# Shaping a minibinder against HypC

The target is the bacterial hydrogenase assembly protein HypC: MCLAIPGQIQRIEDGDLRTGTVSFAGVTKEVCLALVPEASVGDYVIVHVGFAISQVNEQAAKESLSMIAQLSLDQTNESPRP

The starting design is a minibinder of 94 residues: GSSSEYSARELLRNGARVLAIERALDGDDEDAEPTPEELLEALRHYLSEIGEDDEELREKARRELEEAPEEIRREYRETKRIAKRAKERLERRR

Structure prediction before any mutation:
């Protein structure tokens, strides 16, 4: 499931193991970035079980996220209304 | 729609990386490298997960793997090492 939702790198932490904060449609998680050393803040990645395995094209990532946001309106529908 | 920007080599690499991560998390400590069949199965699984399963892509990937298997096996090994190290950091939380 995470493989189908691209994540955007928001912060990178240097160290023995390169890690970062990645946002998946607004939900952030810590991700290992050691496999994508060329990736920078703002770039999009495909993540598997906490590991970024590949970068993805920015246009394709934005289209996927836009489509997912349209289909997943549950966050906006959480407001209780009589 | 848009032209596929995925190369068969890139897809093979991604499948191998997924396989390596899964084996590292399962505790596989062996240095044995995956067979070509295992790499192609990992590719098929990866393509299914991203909704891009296509016979033409699988066939092209098979040819790429036969011509240059060493690069893909190297990606597997490096990925497995990284995943084992990261797993130790994450799972030491008890």
């Amino acid at each position: 499931m995470c493989l189908a939702i691209p994540g955007q790198i928001q912060r990178i932490e240097d160290g023995d193991l390169r890690t970062g904060t990645v946002s998946f449609a607004g939900v952030t998680k810590e991700v290992c970035l050691a496999l994508v050393p060329e990736a920078s803040v703002g770039d999009y990645v495909i993540v598997h079980v906490g590991f970024a395995i590949s970068q993805v094209n920015e246009q394709a990532a934005k289209e996927s996220l836009s489509m997912i946001a349209q289909l997943s309106l549950d966050q906006t529908n959480e407001s209780p209304r009589p | 729609g848009s032209s596929s920007e995925y190369s068969a080599r890139e897809l093979l690499r991604n499948g191998a990386r997924v396989l390596a991560i899964e084996r590292a998390l399962d505790g596989d400590d062996e240095d044995a490298e995956p067979t070509p069949e295992e790499l192609l199965e990992a590719l098929r699984h990866y393509l299914s997960e991203i909704g891009e399963d296509d016979e033409e892509l699988r066939e092209k990937a098979r040819r790429e793997l036969e011509e240059a298997p060493e690069e893909i096996r190297r990606e597997y090994r490096e990925t497995k090492r990284i995943a084992k190290r990261a797993k130790e950091r994450l799972e030491r939380r008890r």

The site on HypC combines strands, which carry I46, H48, F51, I53 and S54, with loops that include L17, L35, V49 and the N-terminal stretch from M1 to A4. It is largely hydrophobic, and the binder meets it with helices 1, 2 and 4.

All structures and binding effects described here come from calculation, with nothing measured in the laboratory. Each mutant is built on and compared with the template, the best design so far. Substitutions always refer to the binder.

## Helices 1 and 4 at the target's L35, F51 and I53

What does R17→I do, given that the arginine lies against the target's L35 and I53 and hydrogen-bonds to both backbones? It is predicted to diminish binding. Isoleucine keeps only a nonpolar contact with I53. The binder's R13 picks up a bond to the I53 backbone, but apparently cannot replace a residue that holds both strand and loop.

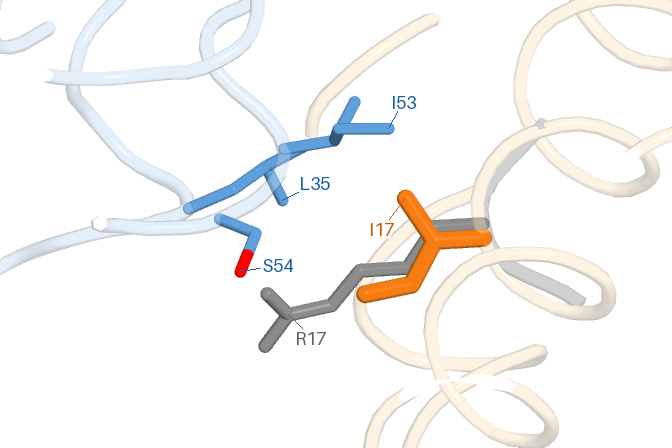
R17→I near the target's L35, I53 and S54, with the old side chain in gray, the new one in orange and target residues in blue. The close-ups each come from a single predicted structure, whose polar contacts are dashed; the description keeps to bonds found in a majority of the models.

How does A83→V fare where alanine touches the target's F51? Predicted affinity is about the same, so the template stands. Valine meets the same ring, while the binder's R17 loses its nonpolar contact with the target's L35. The extra bulk seems to fit without adding anything useful.

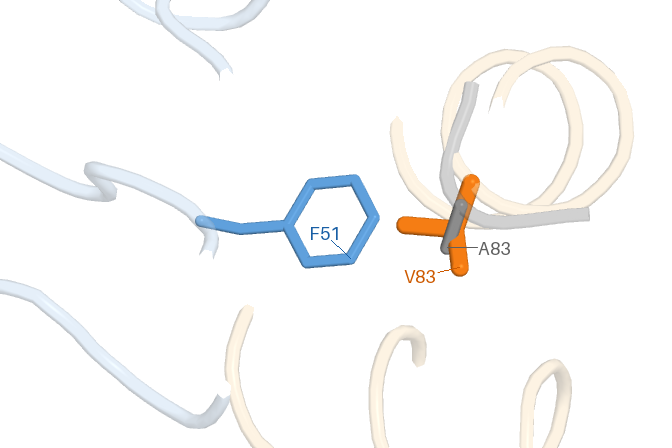
A83→V beside the target's F51.

What follows from T79→S, at a threonine resting against the target's L35? The calculation disfavors it. Serine only grazes L35, and the binder's R17 loses its bond to that backbone, though other contacts form elsewhere. Threonine's methyl group probably helps seat this hydrophobic loop.

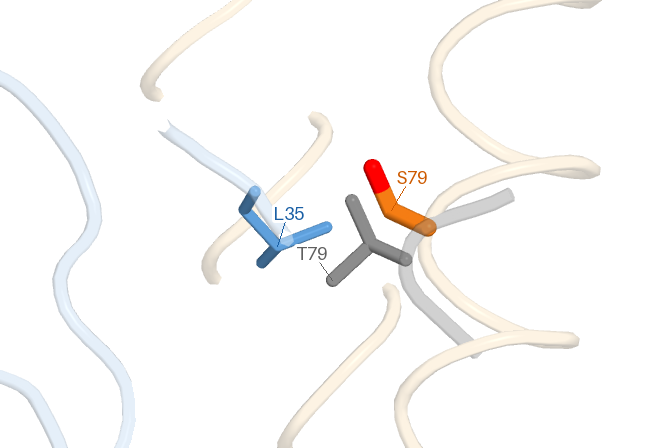
T79→S beside the target's L35.

What about S4→E/N14→R, when S4 has no lasting target contact and N14 just brushes the target's I53 and S54? Predicted affinity decreases. E4 stays free and R14 leans on S54, while the binder's R17 loses its hold on the target's L35. That loss may be the cause, but neither substitution is tested alone.

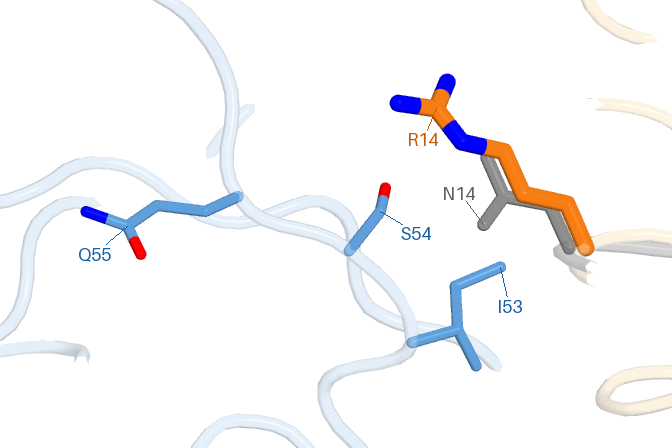
N14→R near the target's I53, S54 and Q55.

Does I21→L matter, where isoleucine contacts the target's F51? The calculation sees little difference, and isoleucine stays. Leucine reaches the target's H48 and V49 as well as F51, but the binder's R17 loses its bond to the target's L35. Gain and loss may cancel.

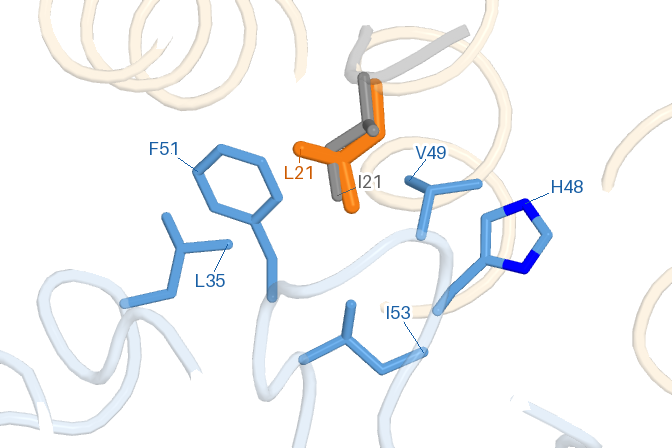
I21→L among the target's L35, H48, V49, F51 and I53.

What happens with N14→Q/L25→G, where N14 skims the target's I53 and S54 and L25 covers its V49? The pair is predicted to diminish binding. Q14 meets S54, G25 makes no stable contact, and the binder's R17 again loses its bond to the target's L35. Glycine removes a hydrophobic side chain and tends to loosen helices, a plausible cause that this pair cannot isolate.

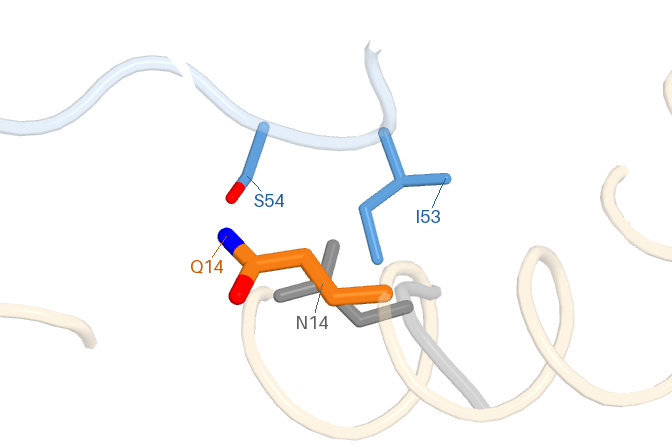
N14→Q near the target's I53 and S54.

## Helix 2, the target's N-terminus and its strands

What comes of E49→M, at a glutamate that lightly touches the target's M1 and L3? Predicted affinity increases, and this mutant becomes the template. The binder shifts, with M49 lying against the target's A4 and H48 and forming a backbone-to-backbone hydrogen bond with A4. The binder's Y46 gains a hydrogen bond to the target's S54, and its I50 reaches the target's I46. A flexible nonpolar chain likely suits this patch better than a charge, which is costly to bury.

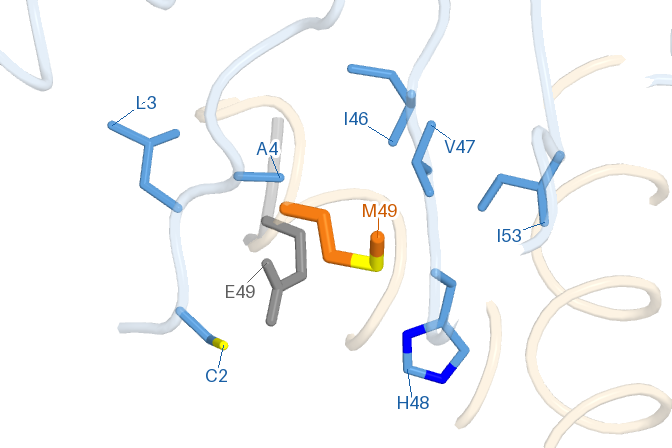
E49→M near the target's L3, A4, I46 and H48, with the old binder laid onto the new pose.

How is Y46→D received, when the tyrosine lies across the target's I53 and S54 and hydrogen-bonds to the latter? It is strongly disfavored by the calculation. Aspartate has no steady partner, the binder moves, and its M49 loses the backbone bond to the target's A4. The short, charged side chain presumably cannot supply the ring's reach or hydrophobic surface.

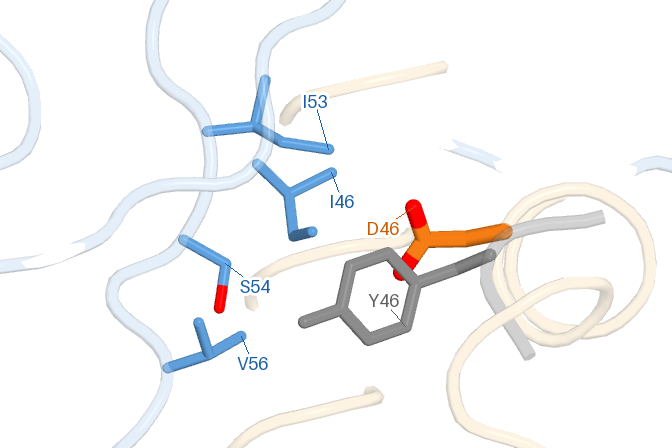
Y46→D near the target's I46, I53, S54 and V56.

What is the effect of N14→Q/I21→S, with N14 at the fringe of the target's I53 and S54 and I21 against its F51? Predicted affinity decreases sharply. Q14 remains marginal, S21 loses F51, and in the shifted pose the binder's M49 no longer nestles against the target's A4. The displacement may be to blame, but this mutant cannot assign it to either substitution.

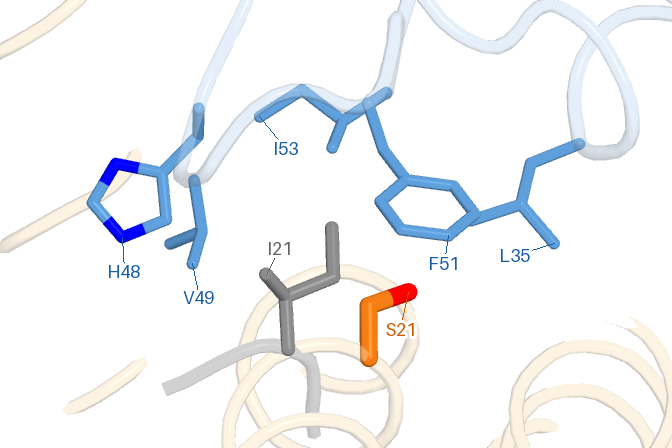
I21→S among the target's L35, H48, V49, F51 and I53.

And S48→D, at a serine in glancing contact with the target's M1, C2 and L3? Predicted binding is essentially unchanged, and the template stays. Aspartate touches the same residues just as lightly, so its charge probably remains in water.

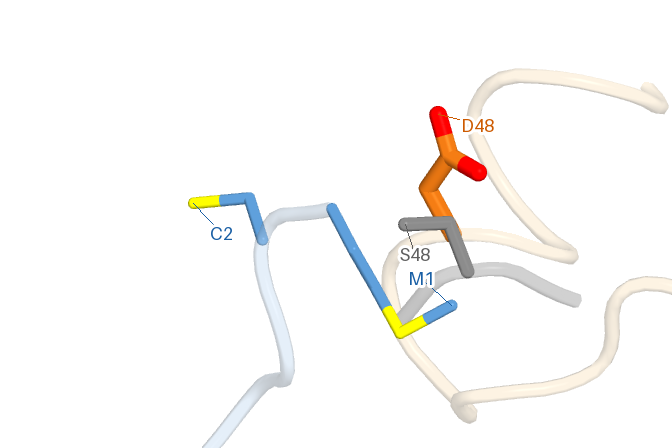
S48→D near the target's M1 and C2.

What does M49→I do, where methionine contacts the target's A4 and H48 and bonds to the A4 backbone? It is predicted to diminish binding. Isoleucine keeps H48 but loses both links to A4. Its shorter, branched shape may fit this spot less well.

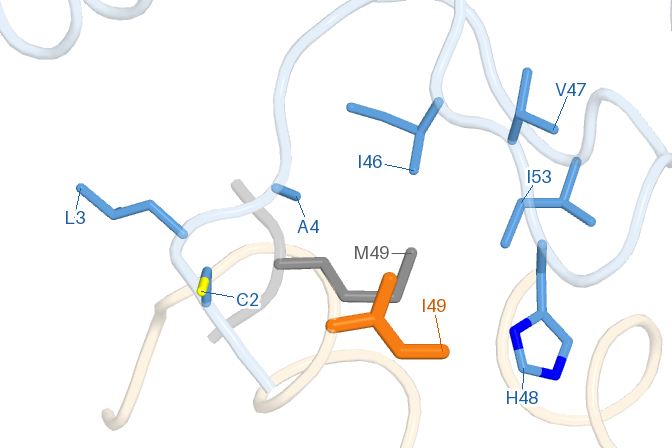
M49→I near the target's L3, A4, I46 and H48.

## Around the target's F51 and H48

How does I21→S behave alone, replacing the isoleucine against the target's F51? Predicted affinity hardly moves, and the template is kept. Here serine still touches F51; the binder's V18 gains the target's I53, while its R17 loses the bond to the target's L35. The earlier sharp drop therefore seems to require N14→Q, by itself or in combination.

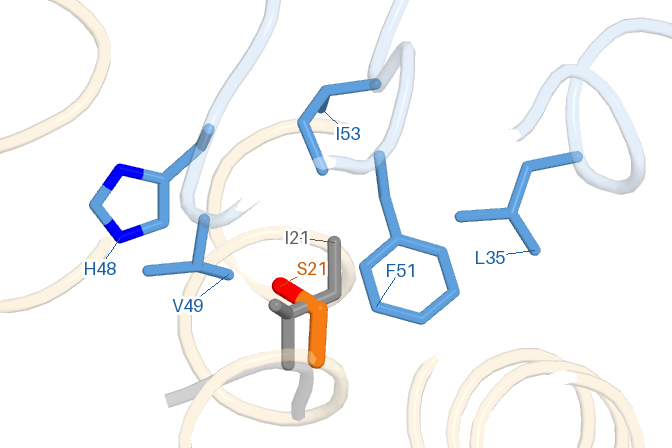
I21→S with the target's L35, H48, V49, F51 and I53.

What of A86→V, at an alanine touching the target's L17 and F51? The calculation is indifferent, so alanine remains. Valine has the same partners, suggesting that either small hydrophobic residue serves.

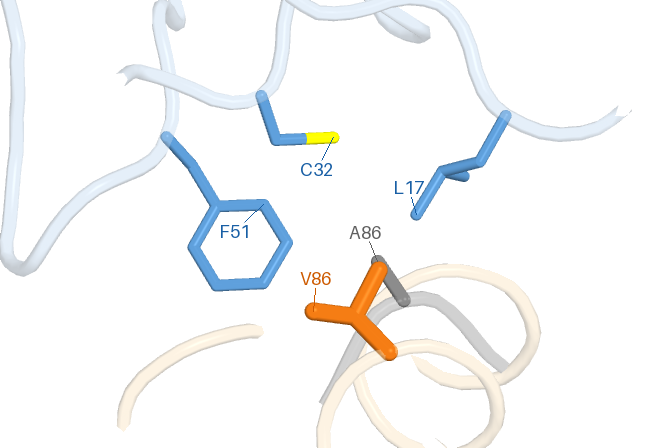
A86→V near the target's L17, C32 and F51.

How does V18→I/S48→A fare, when V18 meets the target's H48 and S48 grazes its M1, C2 and L3? The pair is predicted to boost binding and becomes the template. I18 spans the target's H48 and I53, and A48 settles against M1, although the binder's M49 loses H48. Both add nonpolar contact, which may explain the gain, but their shares cannot be separated.

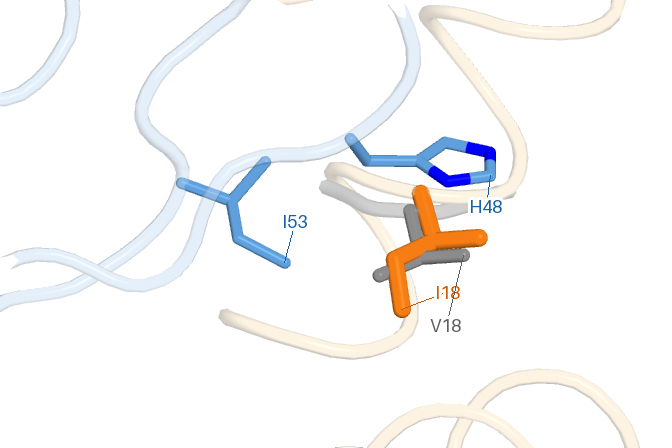
V18→I beside the target's H48 and I53.

## Helix 2 at the target's A4, and the following loop

What does the reversal M49→E do now that methionine sits against the target's A4 and I46, bonded to the A4 backbone? Predicted affinity decreases. Glutamate contacts only the target's L3, and the binder's Y46 lets go of the target's I53 and S54. Methionine thus appears to help position neighboring parts of helix 2.

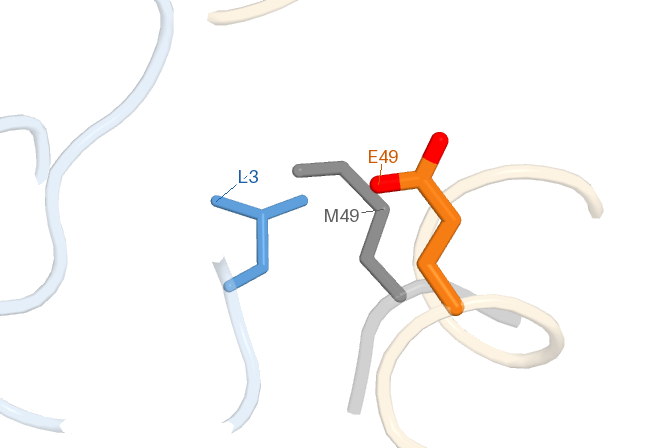
M49→E near the target's L3, with the old binder laid onto the new pose.

And M49→I on this template, starting from those same contacts with the target's A4 and I46? The calculation disfavors it heavily. The backbone bond survives, but the packing against both residues is gone. Both isoleucine mutants lose the snug fit against A4, which suggests that side-chain shape matters beyond hydrophobicity or the hydrogen bond.

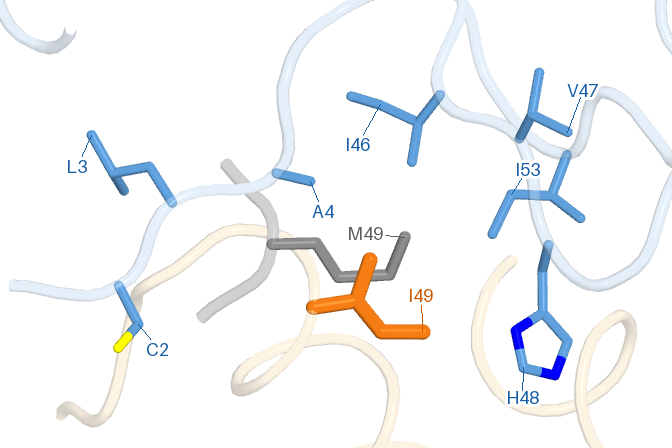
M49→I among the target's L3, A4, I46 and H48.

Does E52→M make a difference, at a loop residue with no persistent target contact? Predicted binding stays level, and the substitution is not kept. Methionine finds no partner either, so its hydrophobic surface likely goes unused.

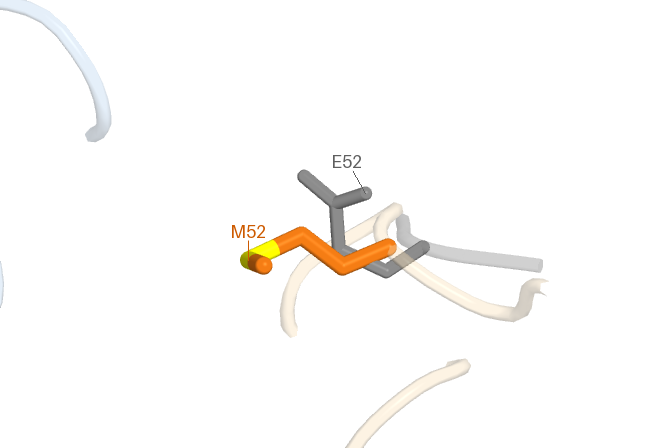
E52→M, with no target residue close enough to be drawn.

## Helix 1 at the target's H48

What results from E22→D, where glutamate touches and hydrogen-bonds to the target's H48? The calculation rates the two about equally, leaving the template in place. Aspartate keeps both interactions, and the binder's I21 also reaches H48. A carboxylate of either length seems able to serve this histidine.

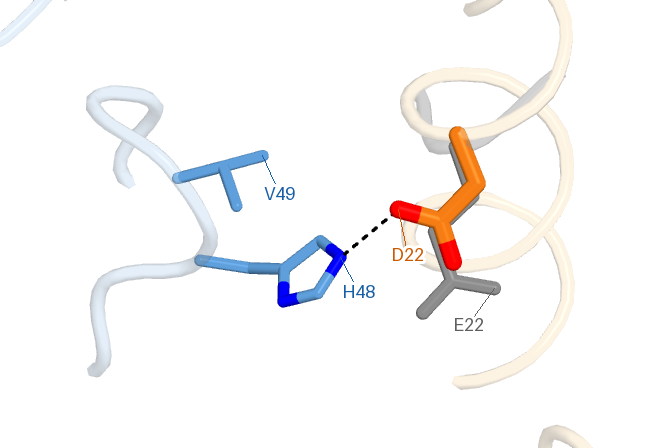
E22→D near the target's H48 and V49.

## The whole interface

The best design carries V18→I/S48→A/E49→M, and its predicted binding is far better than that of the starting design: GSSSEYSARELLRNGARILAIERALDGDDEDAEPTPEELLEALRHYLAMIGEDDEELREKARRELEEAPEEIRREYRETKRIAKRAKERLERRR

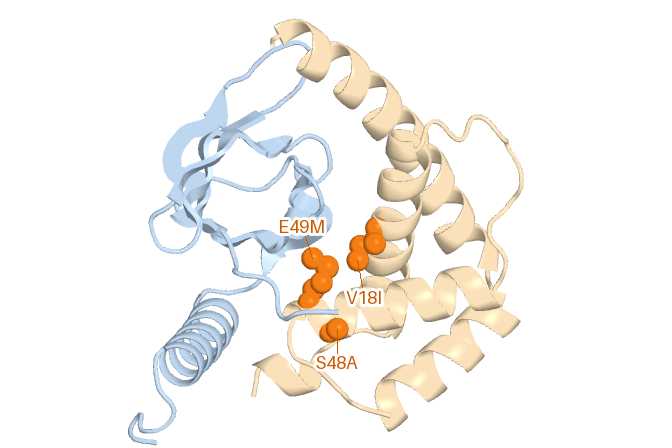
The final complex, with the target in pale blue, the binder in pale orange and side chains that differ from the start as orange spheres.

The predictions favor broad hydrophobic coverage of HypC, secured by hydrogen bonds. On binder helix 2, they favor a long, flexible methionine at 49 against the target's A4 and I46, and tyrosine at 46 across its I53 and S54. On helix 1, they favor arginine at 17 to bond with the target's L35 and I53 backbones, and accept either acidic residue at 22. Isoleucine at 18 and alanine at 48 are favored as a pair.

On helix 4, threonine at 79 suits the target's L35, and alanine suffices at 83 and 86 against its F51. The binder's R89 and R93 form modelled salt bridges with the target's D16 and E30, though neither position is varied.

The calculations argue against glutamate or isoleucine at 49, aspartate at 46, isoleucine at 17 and serine at 79. Position 21 tolerates the single substitutions tried, whereas every pair that changes N14 is disfavored, including the one that removes L25, with the individual causes unresolved.